A phenylalanine on a helix of the CdiI immunity protein domain-containing protein from Erwiniaceae offers its ring to a binder, in a site that mixes hydrophobic side chains with serines and acidic residues. The binder here is a nanobody. All structures and changes in binding come from a computational model that judges predicted interfaces, not from measurement.

Target sequence: MNRLQKWRICRKYSSLGSMIRVFFSPQDCDSFGETIEVITQSYQEVFPGKEAQQALKTQIKEMLETTDDVDLSKRMSLITEEEFNPVKWGETWRSFLLRVLAVLE

Starting nanobody: EVQLVESGGGLVQPGGSLTLSCAASGSSTPPPLMAWYRQAPGKKRELVAGITLGGREIYADSVKGRFTISRDNAKNSVYLQMNSLRAEDTAVYYCAVFGSGGGLKGHWGQGTLVTVSS

Backbone model:
Amino acid sequence: MNRLQKWRICRKYSSLGSMIRVFFSPQDCDSFGETIEVITQSYQEVFPGKEAQQALKTQIKEMLETTDDVDLSKRMSLITEEEFNPVKWGETWRSFLLRVLAVLE
Amino acid sequence: EVQLVESGGGLVQPGGSLTLSCAASGSSTPPPLMAWYRQAPGKKRELVAGITLGGREIYADSVKGRFTISRDNAKNSVYLQMNSLRAEDTAVYYCAVFGSGGGLKGHWGQGTLVTVSS
């Protein structure tokens, strides 16, 4: 990906990237919960507004339209600044995103 | 129970600067997340900035580049440096802390008024 493509992805998915970097960071995630579901509920306490949560849902749904799992992984690694790996949770990026989305709905 | 005391609000001209401070007491451990919210008249409360114990920062798009959040874990305090203030930044600013996992419960201050007007 070139610089313009990277900038567009980071801008388009800024809420999703920020949510993961803040709530799922290795340094902090234990403070927010022990499971993907509980950590996502902690996000909802910090962002109680429906508009913020709807933006996050929309970005997750749009990211999940990425059909190639290698491309999905590259996009997710970019927006999370390579600081989170769902494999240590027993997940793929796709299954991780589906679990987060399920809490938001 | 955690108690929060905000300070630093006031009247300032457009383009000016303010520093908001908030001290959290009643807890022996640093909060996992400290944050500033604001609420303008007739609007919903919104997150302005947050900072985790691990130093991760989050900002509302409207303040990115103008506001800087920081924390002092030894004092259980959080600060918001507000530069290049605009009329639309006029609001009551609330300090919040979010502790303990499992449905993170927020604790809120009483608020400090920031008015940006000529």
């Amino acid at each position: 990906m070139n610089r313009l493509q990277k900038w567009r992805i980071c801008r388009k998915y800024s809420s999703l990237g920020s949510m993961i970097r803040v709530f799922f960071s290795p340094q902090d995630c234990d403070s927010f919960g022990e499971t993907i579901e509980v950590i996502t509920q902690s996000y909802q306490e910090v962002f109680p507004g429906k508009e913020a949560q709807q933006a996050l849902k929309t970005q997750i749904k749009e990211m999940l339209e990425t059909t190639d799992d290698v491309d999905l992984s590259k996009r997710m690694s970019l927006i999370t600044e390579e600081e989170f790996n769902p494999v240590k949770w027993g997940e793929t990026w796709r299954s991780f995103l589906l679990r987060v989305l399920a809490v938001l709905e | 129970e955690v108690q929060l005391v905000e300070s630093g609000g006031g009247l300032v001209q457009p383009g000016g600067s303010l520093t908001l401070s908030c001290a959290a007491s009643g807890s022996s451990t640093p909060p996992p997340l400290m944050a500033w919210y604001r609420q303008a008249p007739g609007k919903k409360r919104e997150l302005v900035a947050g900072i985790t114990l691990g130093g991760r920062e989050i900002y509302a798009d409207s303040v990115k580049g103008r506001f800087t959040i920081s924390r002092d874990n030894a004092k259980n305090s959080v600060y918001l440096q507000m530069n290049s203030l605009r009329a639309e930044d006029t609001a009551v600013y609330y300090c919040a802390v979010f502790g303990s996992g499992g449905g993170l419960k927020g604790h809120w201050g009483q608020g400090t008024l920031v008015t940006v007007s000529s």

Numbering runs sequentially along each chain, not by an antibody scheme. In the nanobody's first binding loop, CDR1, P32 rests on target S31, and L33 on that phenylalanine, F32, and on V46. In CDR2, T52 and G54 hydrogen-bond to target D28, R56 pairs with target E83, and I58 covers target S18, V22 and F47. CDR3 sets F98 against target V46 and L104 against target S42. Each round mutates the working design, the best so far.

## Round 1: G101→D

G101→D in CDR3 is predicted to be harmless, though no gain. Neither glycine nor aspartate makes steady contact with the target, and the starting design stays.

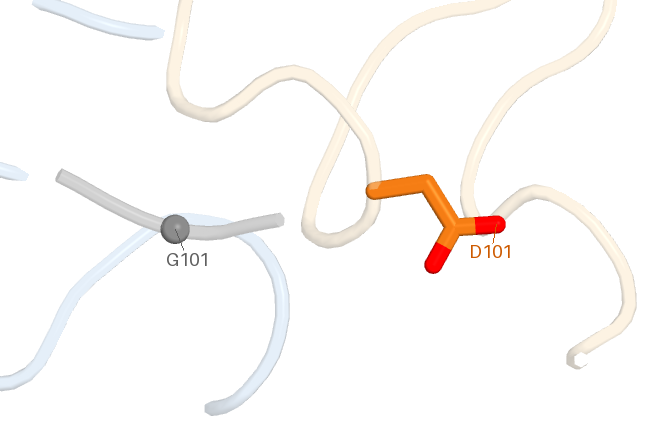
G101→D, old side chain gray and new orange; target residues, blue in close-ups, are too distant to be drawn here. Each close-up shows one of several predicted models, with close polar atoms joined by dashes; the description keeps to bonds found in a majority of the models.

## Round 2: T52→H

With T52→H in CDR2, the nanobody is far less likely to bind, by the model. Threonine nestles against target D28 and hydrogen-bonds to it, whereas the histidine variant cannot be placed reliably. The ring may be too bulky here, and T52 stays.

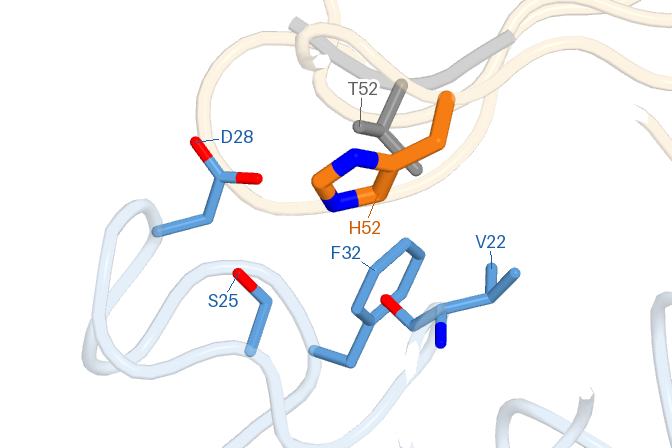
T52→H beside target V22, S25, D28 and F32.

## Round 3: G101→I

G101→I is predicted to be neutral and is not kept. Isoleucine, like aspartate, finds no lasting partner on the target, which probably explains why such different side chains fare alike.

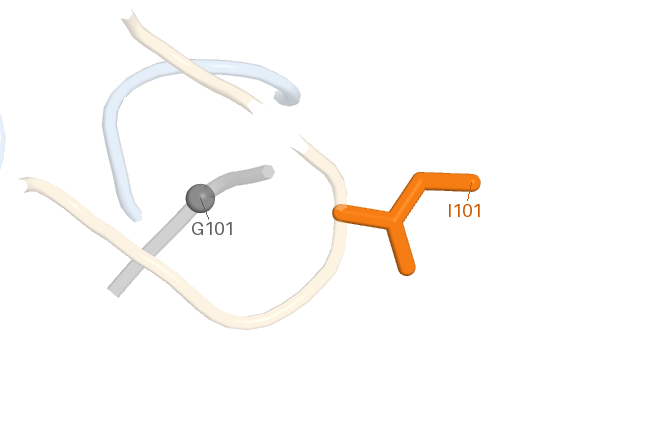
G101→I, with no target residue near enough to draw.

## Round 4: F98→Y

F98→Y in CDR3 is predicted to be helpful and enters the working design. Both rings lie against target V46, so the contacts do not explain the gain. The added hydroxyl may suit the polar surroundings near target E45.

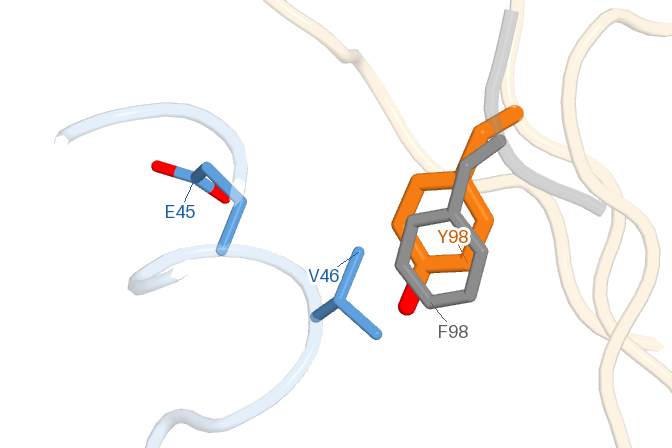
F98→Y beside target E45 and V46.

## Round 5: P31→F and G101→R

Together, P31→F in CDR1 and G101→R make binding more likely, by the model, and both are kept. Neither position holds the target before or after, but binder S100 gains a hydrogen bond to the backbone of target S31. The loops may settle differently, though neither mutation can be credited alone.

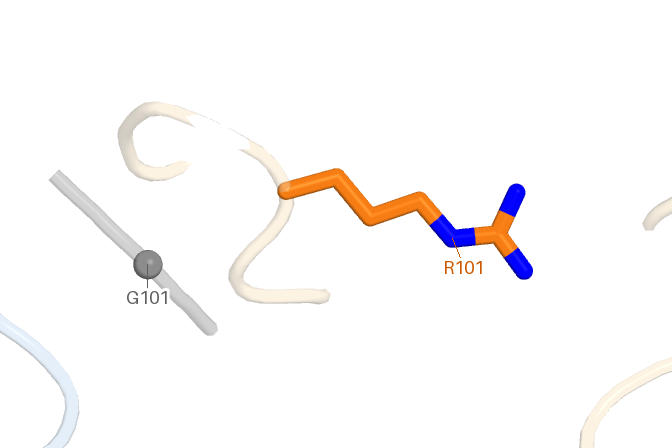
G101→R, with no target residue in drawing range.

## Round 6: I58→H and L104→N

The pair I58→H in CDR2 and L104→N in CDR3 is predicted to be very harmful and is dropped. Histidine keeps target F47 and hydrogen-bonds to S18 but leaves V22; asparagine keeps target S42 but loses F32, which leucine now reaches. Binder T52, R56 and S100 also lose contacts. A new polar bond seems a poor exchange for hydrophobic packing.

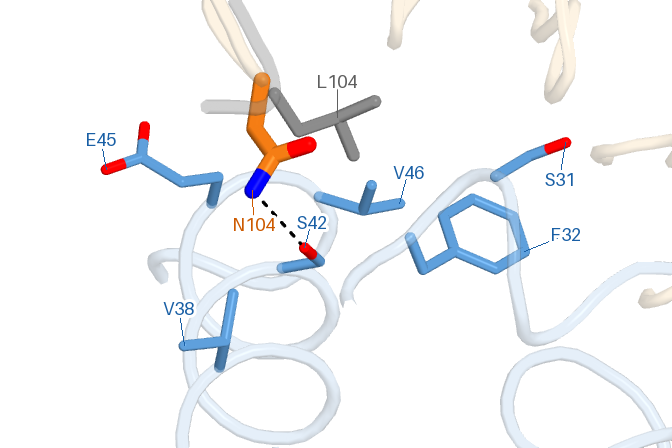
L104→N among target residues including F32, S42 and V46.

## Round 7: Y98→V and L104→D

Combining Y98→V with L104→D leaves the design far less likely to bind, by the model. Tyrosine lies against target E45 and V46, while the shorter valine only grazes V46. Aspartate gives up target F32 and S42 and brushes E45, whose like charge may repel it. Binder S100 loses its hydrogen bond too, and neither mutation is kept.

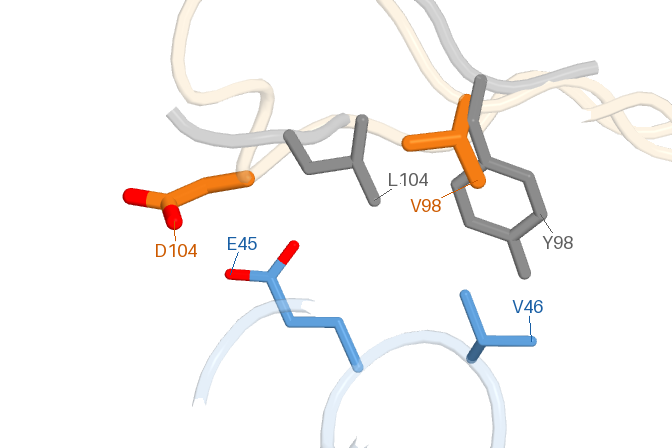
Y98→V and L104→D near target E45 and V46.

## Round 8: G99→E

G99→E in CDR3 is predicted to be helpful and is carried forward. Neither residue has a steady target contact, yet binder P32 now meets target F32, S100 rests on target S31, and the L104 backbone hydrogen-bonds to target S42. Binder I58 lets go of target S18. Replacing a flexible glycine may steady the loop in a useful shape.

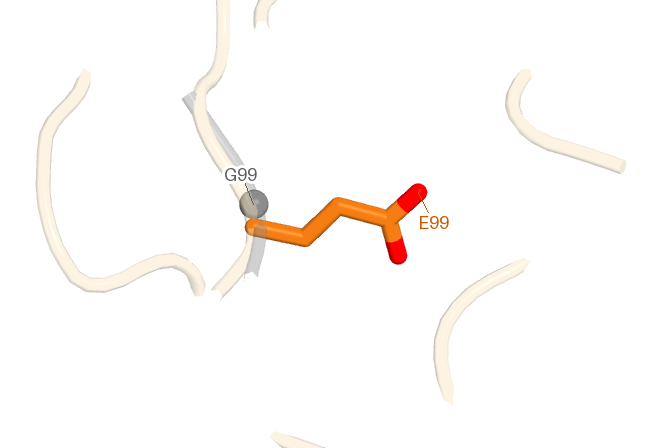
G99→E, with no target residue close enough to show.

## Round 9: R56→Y and L104→Y

By the model, R56→Y in CDR2 with L104→Y makes binding far less likely, so both are discarded. At 56, a salt bridge to target E83 becomes a hydrogen bond, and packing moves from target V22 to S25. At 104, tyrosine lies on target E45 and V46 instead of F32 and S42. Either change could account for the drop.

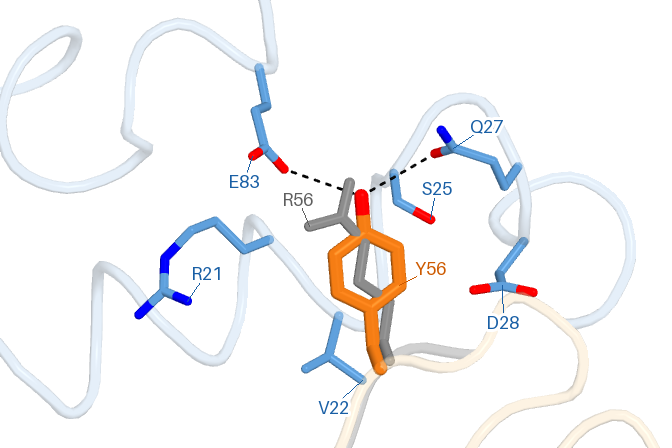
R56→Y near target residues including V22, S25 and E83.

## Round 10: L104→N

On its own, L104→N is predicted to be very harmful. Asparagine touches target S42 and E45 but loses F32 and the backbone bond to S42, while binder P32, Y98 and S100 also shed contacts. Leucine stays; its hydrophobic fit against target F32 probably helps position the loop.

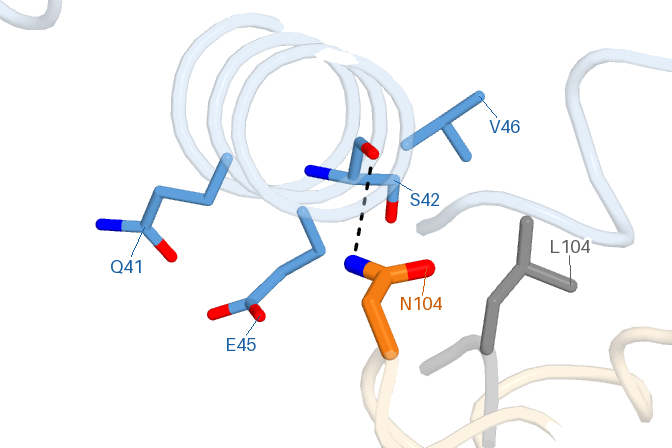
L104→N beside target Q41, S42, E45 and V46.

## Round 11: Y98→K and S100→R

With Y98→K and S100→R in CDR3, the design is less likely to bind, by the model. Lysine trades target V46 for F32 and a salt bridge with E45, and arginine still bonds to target S31. However, binder L104 loses its hold on target F32 and S42, which may outweigh the new charge pair. Neither mutation is retained.

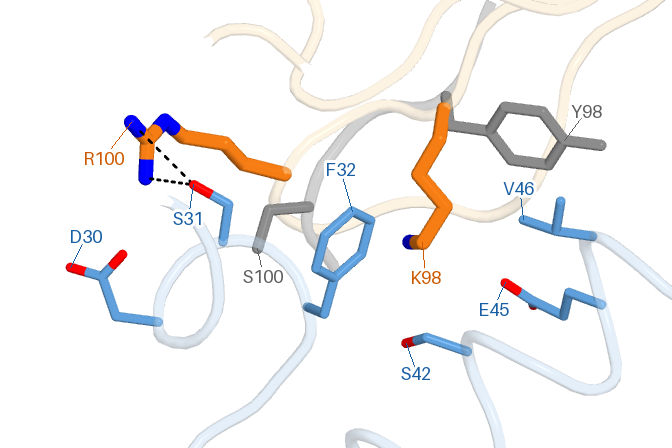
Y98→K and S100→R among target residues including S31, F32, E45 and V46.

## Round 12: E57→M and G106→H

E57→M in CDR2 plus G106→H in CDR3 is predicted to be harmful and is set aside. Position 57 only skims target V22 either way. Histidine turns a faint contact with target E45 into a hydrogen bond, but binder L104 loses its bond to target S42, and S100 its packing on target S31. The loop may be shifting to accommodate it.

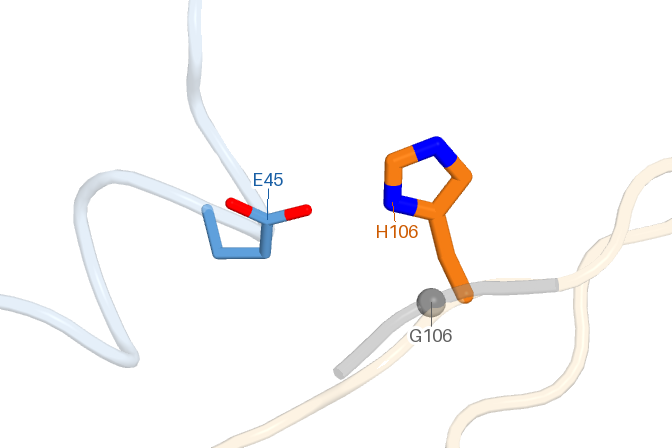
G106→H beside target E45.

## Round 13: L53→I and G102→P

A design carrying L53→I in CDR2 and G102→P in CDR3 is less likely to bind, by the model, and is not adopted. Either residue at 53 grazes target D28. Glycine lightly touches target F32, G33 and V38, and proline only V38. These small differences explain little, though proline may restrict the backbone unfavorably.

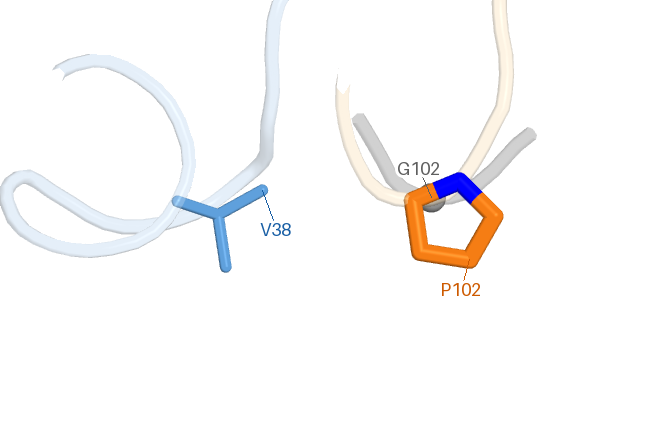
G102→P beside target V38.

## Round 14: R56→K and L104→R

R56→K together with L104→R is predicted to be very harmful, and the working design stands. Lysine preserves the contact with target V22 and the salt bridge to E83, and adds S25. Arginine at 104 abandons target F32 and S42 for E45. Binder P32, Y98 and S100 lose the same contacts as with L104→N alone, which suggests position 104 without isolating it.

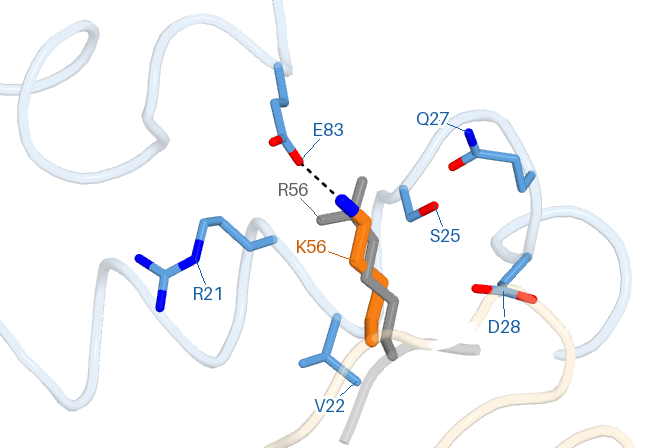
R56→K near target residues including V22, S25 and E83.

## Round 15: L33→G and L104→P

Binding is far less likely, by the model, after L33→G in CDR1 and L104→P. The leucines cover target V46, F32 and S42, and without them no dependable arrangement emerges. Glycine removes a side chain, while proline constrains the backbone and lacks its amide hydrogen; either could matter. Both leucines remain.

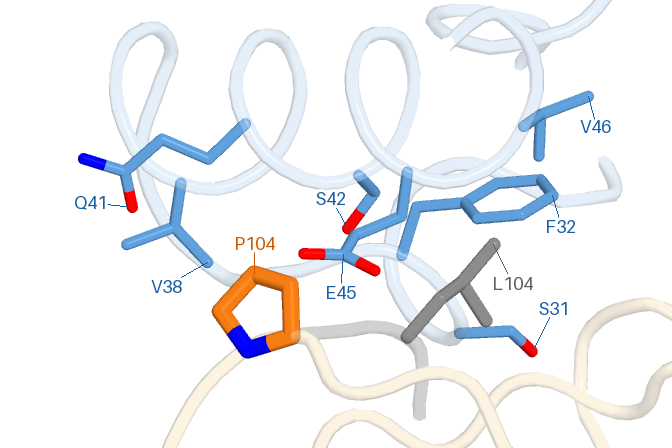
L104→P among target residues including F32, S42 and V46.

## Round 16: P32→M

P32→M in CDR1 is predicted to be very harmful and is rejected. Methionine meets target S31 and F32 just as proline does, but binder Y98 loses target E45, and L104 its bond to target S42. Proline's compact, rigid ring may help the loops fit together.

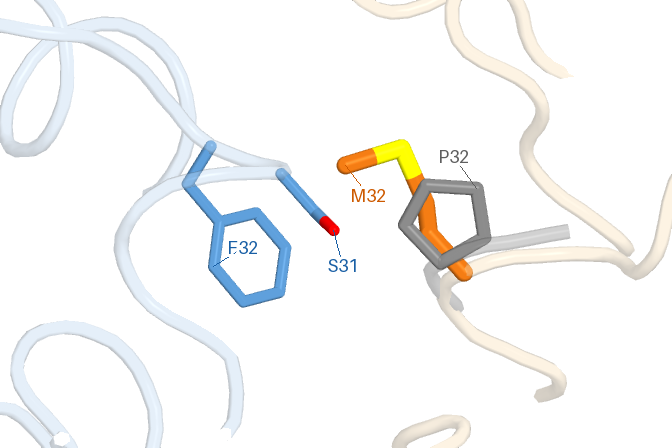
P32→M beside target S31 and F32.

## The resulting design

The best design is that of round 8, carrying P31→F, F98→Y, G99→E and G101→R. By the model, it is far more likely to bind than the start, and its interface is predicted with confidence.

Final nanobody: EVQLVESGGGLVQPGGSLTLSCAASGSSTPFPLMAWYRQAPGKKRELVAGITLGGREIYADSVKGRFTISRDNAKNSVYLQMNSLRAEDTAVYYCAVYESRGGLKGHWGQGTLVTVSS

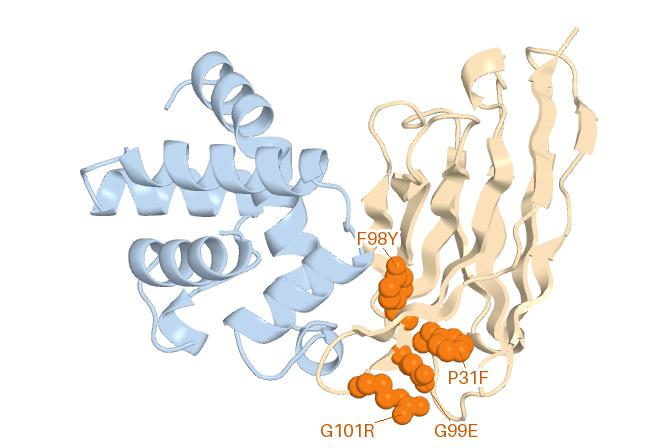
The final complex, target pale blue and binder pale orange, with side chains that differ from the start as orange spheres.

The predictions favor hydrophobic cover for target F32, V46 and F47: leucine at binder 104 and proline at 32 on F32, tyrosine at 98 alongside L33 on V46, and I58 with framework L47 on F47. Polar contacts complete the interface: a small threonine at binder 52 and the G54 backbone bond to target D28, positively charged R56 to target E83, S100 to target S31, and framework Y37 to the backbone of target V46. Single mutations support the choices at binder 32, 52, 98 and 104; the other contact positions are changed only in pairs or never varied.

The predictions also favor binder E99, and F31 with R101, though none steadily touches the target. They argue against histidine at 52, methionine at 32, polar or charged replacements for L104, and new hydrogen bonds or salt bridges that cost existing packing.